The target is the flagellar rod protein FlaI from Vibrio sp. 10N.286.49.B3, or possibly one domain of it. The site is a largely helical surface that mixes charged and hydrophobic side chains, and the binder is a 123-residue nanobody.

Target sequence: MDELNQLRDLDHQLMTKLHQSEINSEEISVLVDTREQRLNSILSKLAQDPSLKSCPQWHEAVVRTKTLLELMESETQRAGQALVKYRHGNKSVQQYKKFL

Starting nanobody: QVKLEESGGGSVQAGGSLRLSCAASGHTYEEYLMGWFRQVPGKEREGVARIYSVGGYAWYADSVRDRFTISQDNAKNTVYLQMNSLKLEDTAIYYCTLDTGGGYEDGGWGEVWGQGTQVTVSS

Backbone model:
């Protein structure tokens, strides 16, 4: 579904920016906030239709969520303390784990 | 079933090199996360290197960042860990892992772990 494809595009954008030699923490912050909004919308639909857990795009989104958590934690020291807030306070990631 | 076939490892003197490989089979997902964790007896497992299947995104523990390189083959189900300039502190059991987003009904992230490969670095 289109929301999962939009999330995929956003996630690849995040991965690209997190691999840059200089990380712009304000830019990452905006993308993470956007990601939270999109993931919350997807989780609401999943609650209404749990069969979405069976689609490959959902499994891929699960992998990318873990990938981004690991990548942000790995790159937090390069990007400074701004990324620590997103690691600890990302609400949609915590709610996402409830569907695991 | 999903299987991980690990190879490589062994004993080497400090400053030497080793190459680990891990081949995943039994899954059909295009997007997945592979890599290595390592464990020194009596300590918790720690991440070493990770690679995402699309786009070539890899990242490393700070302790290995400039010495280890993770890569994947053209078929994208086999990953390699090139370990250069090995130190005594790199001695551990190295576990290949695969995440495909499956298996979450069991209360976990759906990671598959290999049996582990001993790497021993001596002076």
């Amino acid at each position: 579904m289109d929301e999962l494809n939009q999330l995929r595009d956003l996630d690849h954008q995040l991965m690209t920016k997190l691999h840059q030699s200089e990380i712009n923490s304000e830019e990452i912050s905006v993308l993470v906030d956007t990601r939270e909004q999109r993931l919350n919308s997807i989780l609401s639909k999943l609650a209404q239709d749990p069969s979405l857990k069976s689609c490959p795009q959902w499994h891929e989104a699960v992998v990318r969520t873990k990938t981004l958590l690991e990548l942000m934690e790995s790159e937090t020291q390069r990007a400074g303390q701004a990324l620590v807030k997103y690691r600890h306070g990302n609400k949609s990631v915590q709610q996402y784990k409830k569907f695991l | 079933q999903v299987k991980l076939e690990e190879s490589g490892g062994g004993s080497v003197q400090a400053g030497g090199s080793l190459r680990l490989s891990c081949a995943a089979s039994g899954h059909t997902y295009e997007e997945y996360l592979m890599g290595w964790f390592r464990q020194v007896p009596g300590k918790e497992r720690e991440g070493v290197a990770r690679i995402y299947s699309v786009g070539g995104y890899a990242w490393y523990a700070d302790s290995v960042r400039d010495r280890f390189t993770i890569s994947q083959d053209n078929a994208k189900n086999t990953v390699y860990l090139q370990m250069n300039s090995l130190k005594l502190e790199d001695t551990a059991i190295y576990y290949c892992t695969l995440d495909t987003g499956g298996g979450y009904e069991d209360g976990g992230w759906g990671e598959v772990w290999g049996q582990g490969t001993q790497v021993t670095v001596s002076s």

Numbering runs sequentially along each chain rather than by an antibody scheme. Every structure and effect here comes from computer prediction, not measurement.

At the start, the binder's CDR1 lies near target residues P56 to K66. CDR2 bridges the helix carrying target M15 and H19 and the one carrying T67 and L71, while CDR3 reaches the target's C-terminal L100.

The first mutant is Y52W+G101T. Binder Y52, in CDR2, rests against target M15, V63, R64 and T67, and the backbone of G101, in CDR3, hydrogen-bonds to target H59. Introduce this pair and what you get is a large predicted decline in binding. The model cannot place the binder reliably, so there are no new contacts to read. Both swaps add bulk at the interface, and either could be responsible.

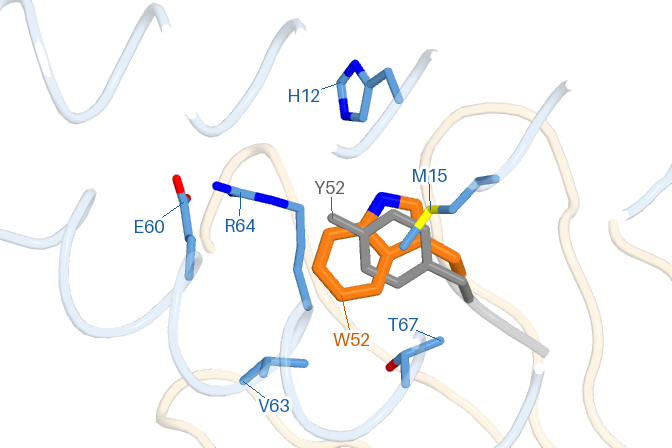
Y52W among target M15, V63, R64 and T67, with the old side chain gray, the new one orange and target residues blue. These views use one predicted model apiece and draw its polar contacts as dashes; the text goes by what most predictions agree on, which may be fewer bonds.

Y104G removes a CDR3 ring that leans on target L100. The predicted interaction is undisturbed by the swap. The glycine makes no lasting contact, which suggests that this packing near the target's tail contributes little. The starting design stays in place.

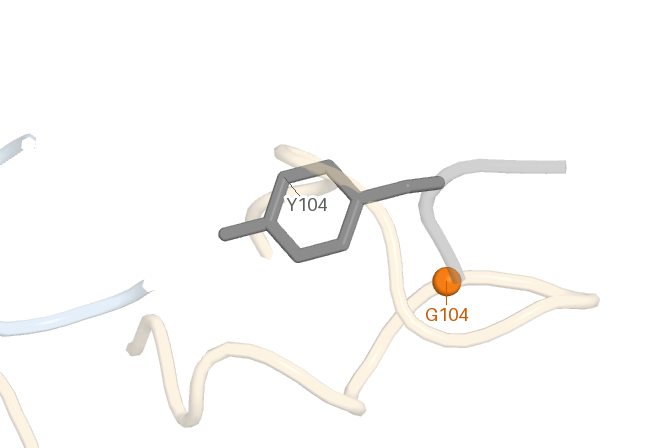
Y104G, with the old binder laid onto the new pose and no target residue close enough to draw.

E30K reverses the charge of a CDR1 residue that grazes target E60. Evaluated for its predicted effect on binding, the call is neutral. A lysine might pair with that glutamate, but this one finds no stable partner, and binder Y57 stops packing on target T16. The swap is not kept.

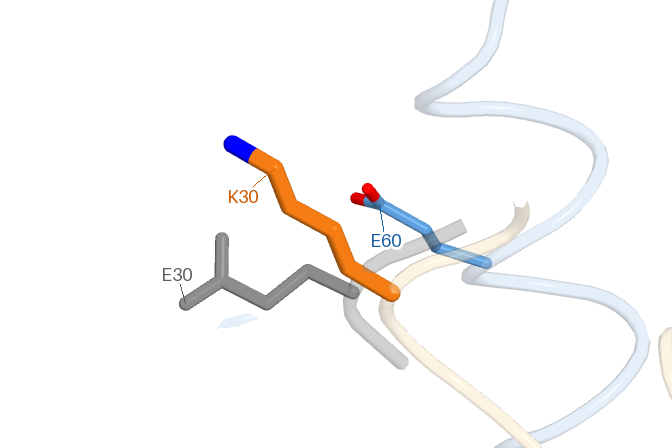
E30K beside target E60.

E30G instead deletes the side chain that brushes target E60. After this swap, the binder is predicted to bind tighter, and the mutant becomes the best design so far. G30 still only skims E60, while binder E111 no longer sits close to the like-charged target E70. Since lysine gave no gain, charge removal is an incomplete explanation; added loop flexibility may help.

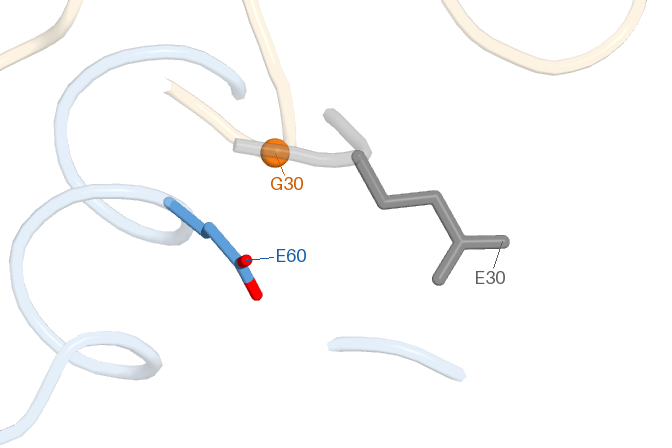
E30G beside target E60.

D99N+G102K alters CDR3, where D99 forms a salt bridge with target K66 and G102 lightly touches target H59. Following these swaps, the binder is expected to hold the target more tightly, and both are carried forward. N99 gives up the salt bridge and packs on target V63, while K102 lies against H59. Binder G30 gains a backbone hydrogen bond to target E60, and other CDR1 packing appears, though binder G101 loses its bond to H59 and W109 leaves target K97. The loops seem to settle into a better fit, but neither swap can be credited alone.

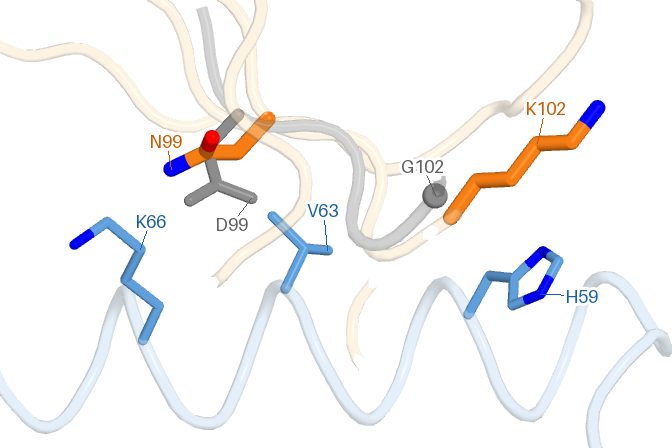
D99N+G102K with target H59, V63 and K66.

Y52F takes the hydroxyl off the CDR2 ring that now sits against target M15, R64 and T67. With this swap, the binder ends up binding better in the model, making this the best design so far. F52 keeps the same partners, and binder E31 gains packing on target R64. Burying a hydroxyl without a hydrogen-bond partner is costly, so a plain phenyl ring probably suits this spot better.

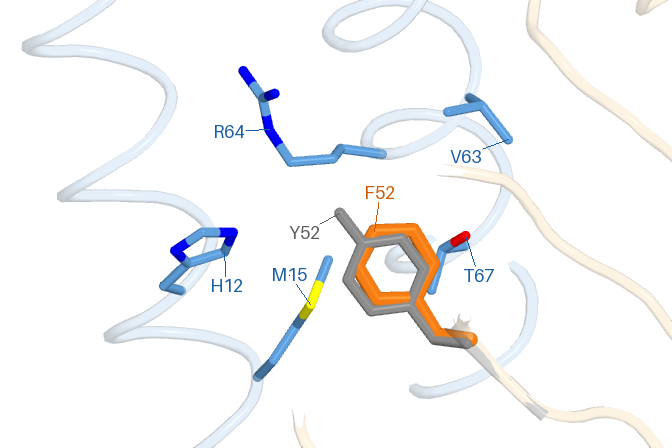
Y52F among target H12, M15, V63, R64 and T67.

E31M replaces a CDR1 glutamate that forms a salt bridge with target R64, hydrogen-bonds to target H12 and binds target E60 through its backbone. Introduce the methionine and the result is a steep fall in predicted binding. No dependable pose remains. Methionine offers similar length but no carboxylate, so the links to R64 and H12 likely anchor the loop, outweighing any repulsion from E60.

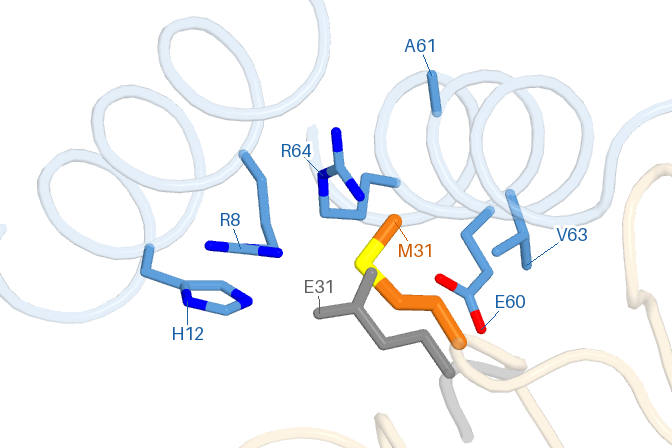
E31M laid onto the earlier design's pose, near target R8, H12, E60 and R64.

In G101T+Y104W, the CDR3 glycine being replaced skims target H59, V62 and V63, and the tyrosine hydrogen-bonds to target W58 and packs on V62 and L100. Due to this pair, the predicted interaction is severely undermined, and it is dropped. T101 bonds to H59 and packs on it and V62, and W104 also moves onto H59. Meanwhile, binder Y29 and K102 lose contacts with that histidine, and N99 leaves V63. The newcomers appear to displace useful contacts. G101T has now appeared in two heavy losses, though never alone.

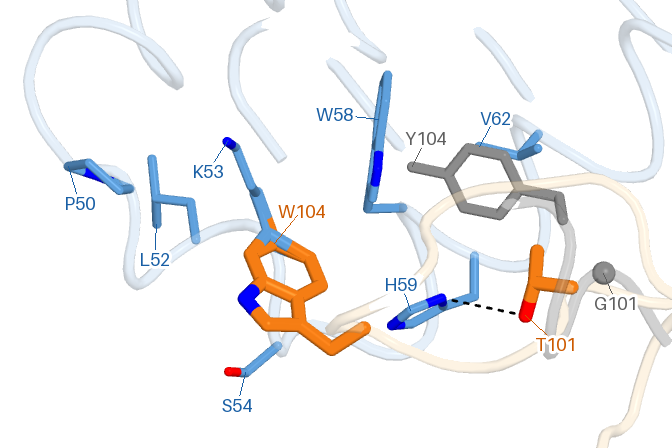
G101T+Y104W near target W58, H59 and V62, with the old binder laid onto the new pose.

Y57F trims a CDR2 tyrosine that covers target M15, T16 and H19 and hydrogen-bonds to T16. The call on its predicted effect is neutral, and it is not adopted here. F57 loses the hydrogen bond but keeps the packing, suggesting that the hydroxyl is dispensable.

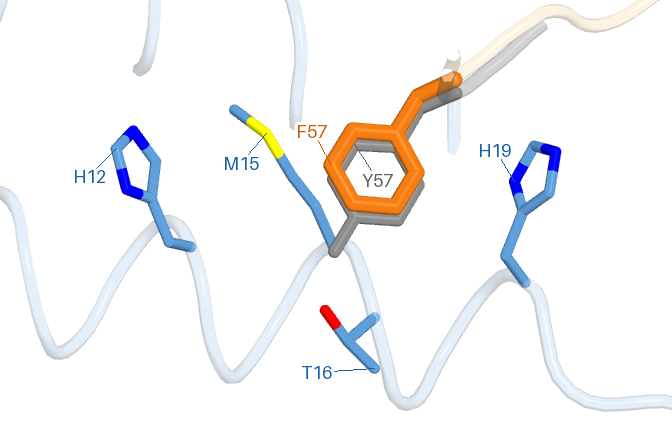
Y57F against target H12, M15, T16 and H19.

Y57F+D106E repeats that swap at the ring covering target M15, T16 and H19, and lengthens a CDR3 aspartate with no regular partner. After both, the binder is expected to bind as before. F57 again keeps its packing and E106 finds nothing to hold, consistent with two mild changes. The best design so far is unchanged.

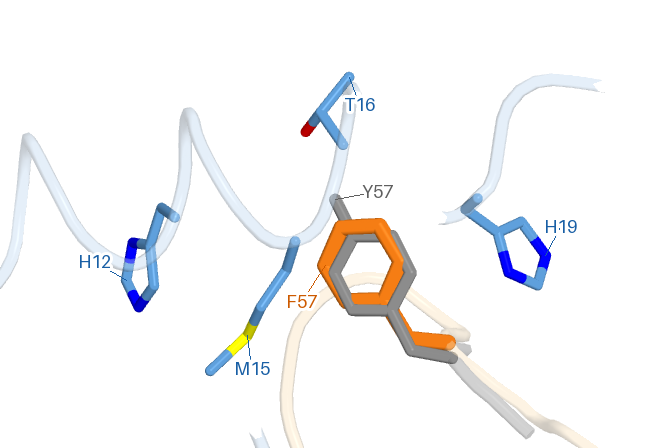
Y57F from the double mutant, against target H12, M15, T16 and H19.

L33D+Y104A+E105D spans two loops. In CDR1, L33 brushes target V63, K66, T67 and E70; in CDR3, Y104 contacts target W58, V62 and L100, and E105 forms a salt bridge with target K53. Following these swaps, the binder is predicted to bind far less tightly, and no credible pose emerges. The earlier tolerance of glycine at 104 casts suspicion on the other swaps. D33 could be a partly buried charge near E70, and the shorter D105 may not reach K53, but neither is isolated.

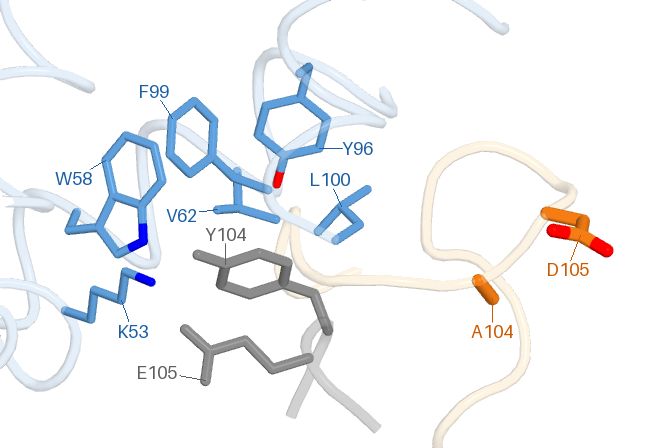
Y104A+E105D laid onto the earlier design's pose, near target K53, W58, V62 and L100.

G101Y puts a ring where the CDR3 glycine lightly meets target H59, V62 and V63. The binder ends up binding worse in the model, so the glycine stays. Y101 packs on H59, but CDR1 loses hydrogen bonds from Y29 to H59 and from the backbones of G30 and E31 to target E60. The new packing seems to come at the expense of the neighboring loop.

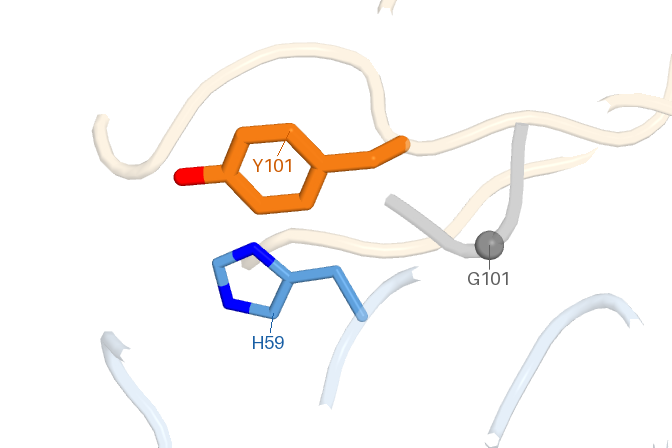
G101Y beside target H59, with the old binder laid onto the new pose.

Y32Q+N99Y+G101I changes a CDR1 tyrosine that grazes target V63, the CDR3 asparagine packed on V63, and the glycine beside target H59. Introduce all three and there is no appreciable shift in predicted binding; none is kept. Q32 remains marginal, Y99 packs on V63 and target K66, and I101 packs on H59. Binder L33 and W109 gain contacts while Y29, K102 and Y104 lose some, so the changes may cancel. Position 101 can apparently take a side chain in some company.

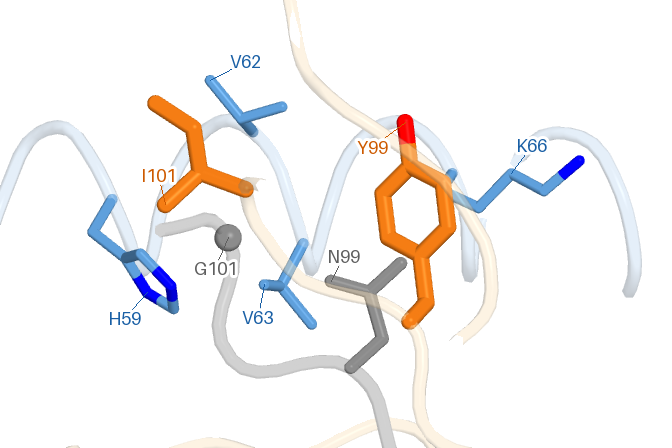
N99Y+G101I with target H59, V62, V63 and K66.

Y104K replaces the CDR3 ring that bonds to target W58 and rests on V62 and L100. The swap leaves the computed interaction essentially undisturbed and is not retained. K104 only brushes L100. As with glycine, losing these contacts costs little, so the tyrosine looks more important than it probably is.

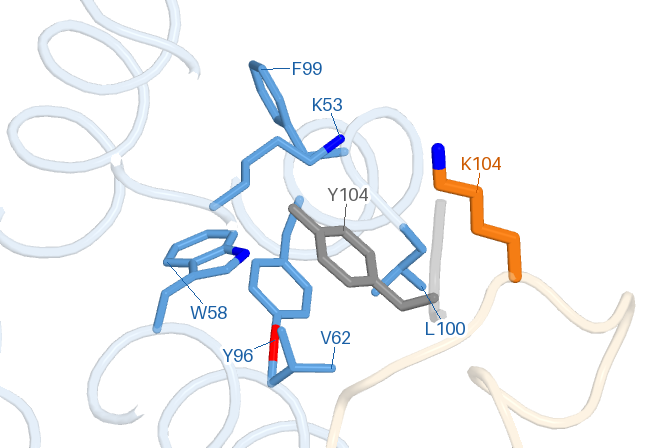
Y104K near target K53, W58, V62, F99 and L100.

A58T enlarges a CDR2 residue whose backbone hydrogen-bonds to target H19. Evaluated for predicted binding, it comes out neutral, and the alanine stays. T58 keeps the same bond, which fits a contact that does not use the side chain.

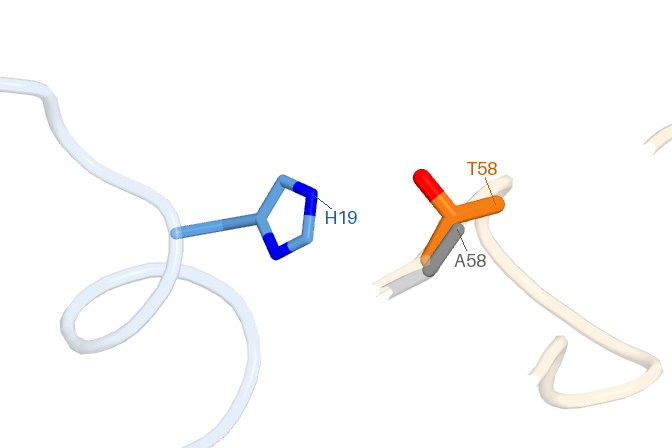
A58T beside target H19.

D106E, now alone, extends the CDR3 aspartate that has no consistent target contact. After it, predicted binding is much as before, so it is left out. E106 also stays unengaged, which likely explains the result; binder R50 comes near the like-charged target K66 without evident cost.

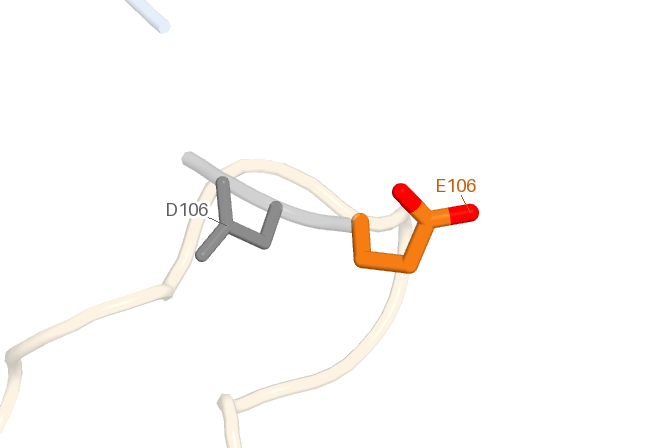
D106E, with no target residue close enough to draw.

Y57F+A58T combines the CDR2 swaps at the ring over target M15, T16 and H19 and the backbone bonded to H19. Following both, the binder is expected to bind about as tightly as the best design so far, which stands. F57 keeps its packing, but T58 only grazes H19. Binder Y29 loses its hold on target P56 and H59 while Y104 picks up target K97, shifts that may offset each other.

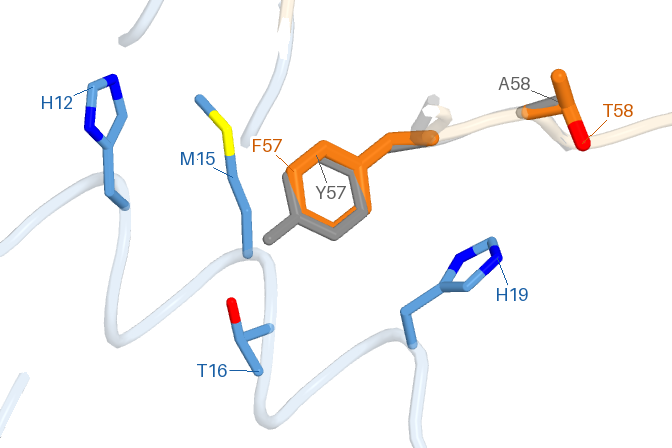
Y57F+A58T against target H12, M15, T16 and H19.

G30E+Y57F+A58T takes the same pair facing target M15, T16 and H19 and restores glutamate in CDR1, where the glycine backbone bonds to target E60. With these swaps, the binder ends up binding better in the model, and all are kept. E30 preserves the backbone bond, F57 and T58 sit as in the double mutant, and binder Y29 holds P56 and H59 while adding packing on E60. Since the pair alone was neutral, G30E makes the difference in this background. It reverses an earlier gain, perhaps because the loop now benefits from less flexibility, though the contacts do not settle this.

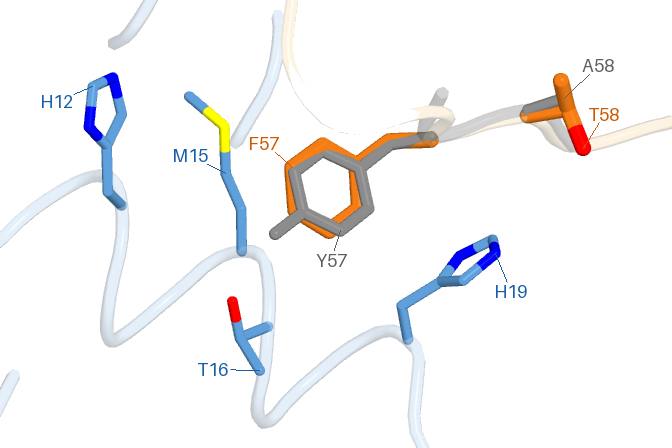
Y57F+A58T from the triple mutant, against target H12, M15, T16 and H19.

This mutant is the best overall, with a confidently modelled interface and far better predicted binding than the start. Its net changes are Y52F+Y57F+A58T+D99N+G102K.

Final sequence: QVKLEESGGGSVQAGGSLRLSCAASGHTYEEYLMGWFRQVPGKEREGVARIFSVGGFTWYADSVRDRFTISQDNAKNTVYLQMNSLKLEDTAIYYCTLNTGKGYEDGGWGEVWGQGTQVTVSS

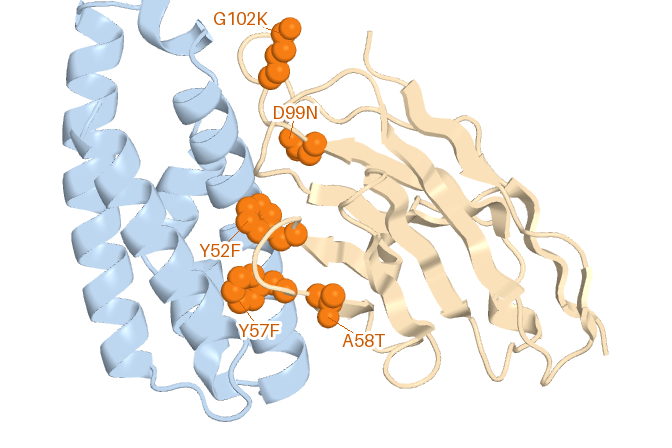
The whole final complex, with the target pale blue, the binder pale orange and side chains that differ from the start as orange spheres.

For this target, the predictions favor a carboxylate at binder position 31, facing target R64 and H12, and a phenyl ring without a hydroxyl at 52, against target M15, R64 and T67. Either tyrosine or phenylalanine serves at 57, over target M15, T16 and H19. N99 and K102 are favored as a pair, packing on target V63 and H59. Binder Y29 on target H59, W59 on T67 to S74, W109 on V62 to L69, and the salt bridge from binder R50 to target E70 also carry the modelled interface, although none was swapped.

Binder positions 58 and 106 tolerate the modest changes tried, 104 can lose its ring, and the preference at 30 depends on the rest of the design. The predictions argue against removing the acid at 31, and against the combination L33D+Y104A+E105D. They favor leaving glycine at 101, where no mutant improved and added side chains tended to cost CDR1 its hydrogen bonding around target H59 and E60.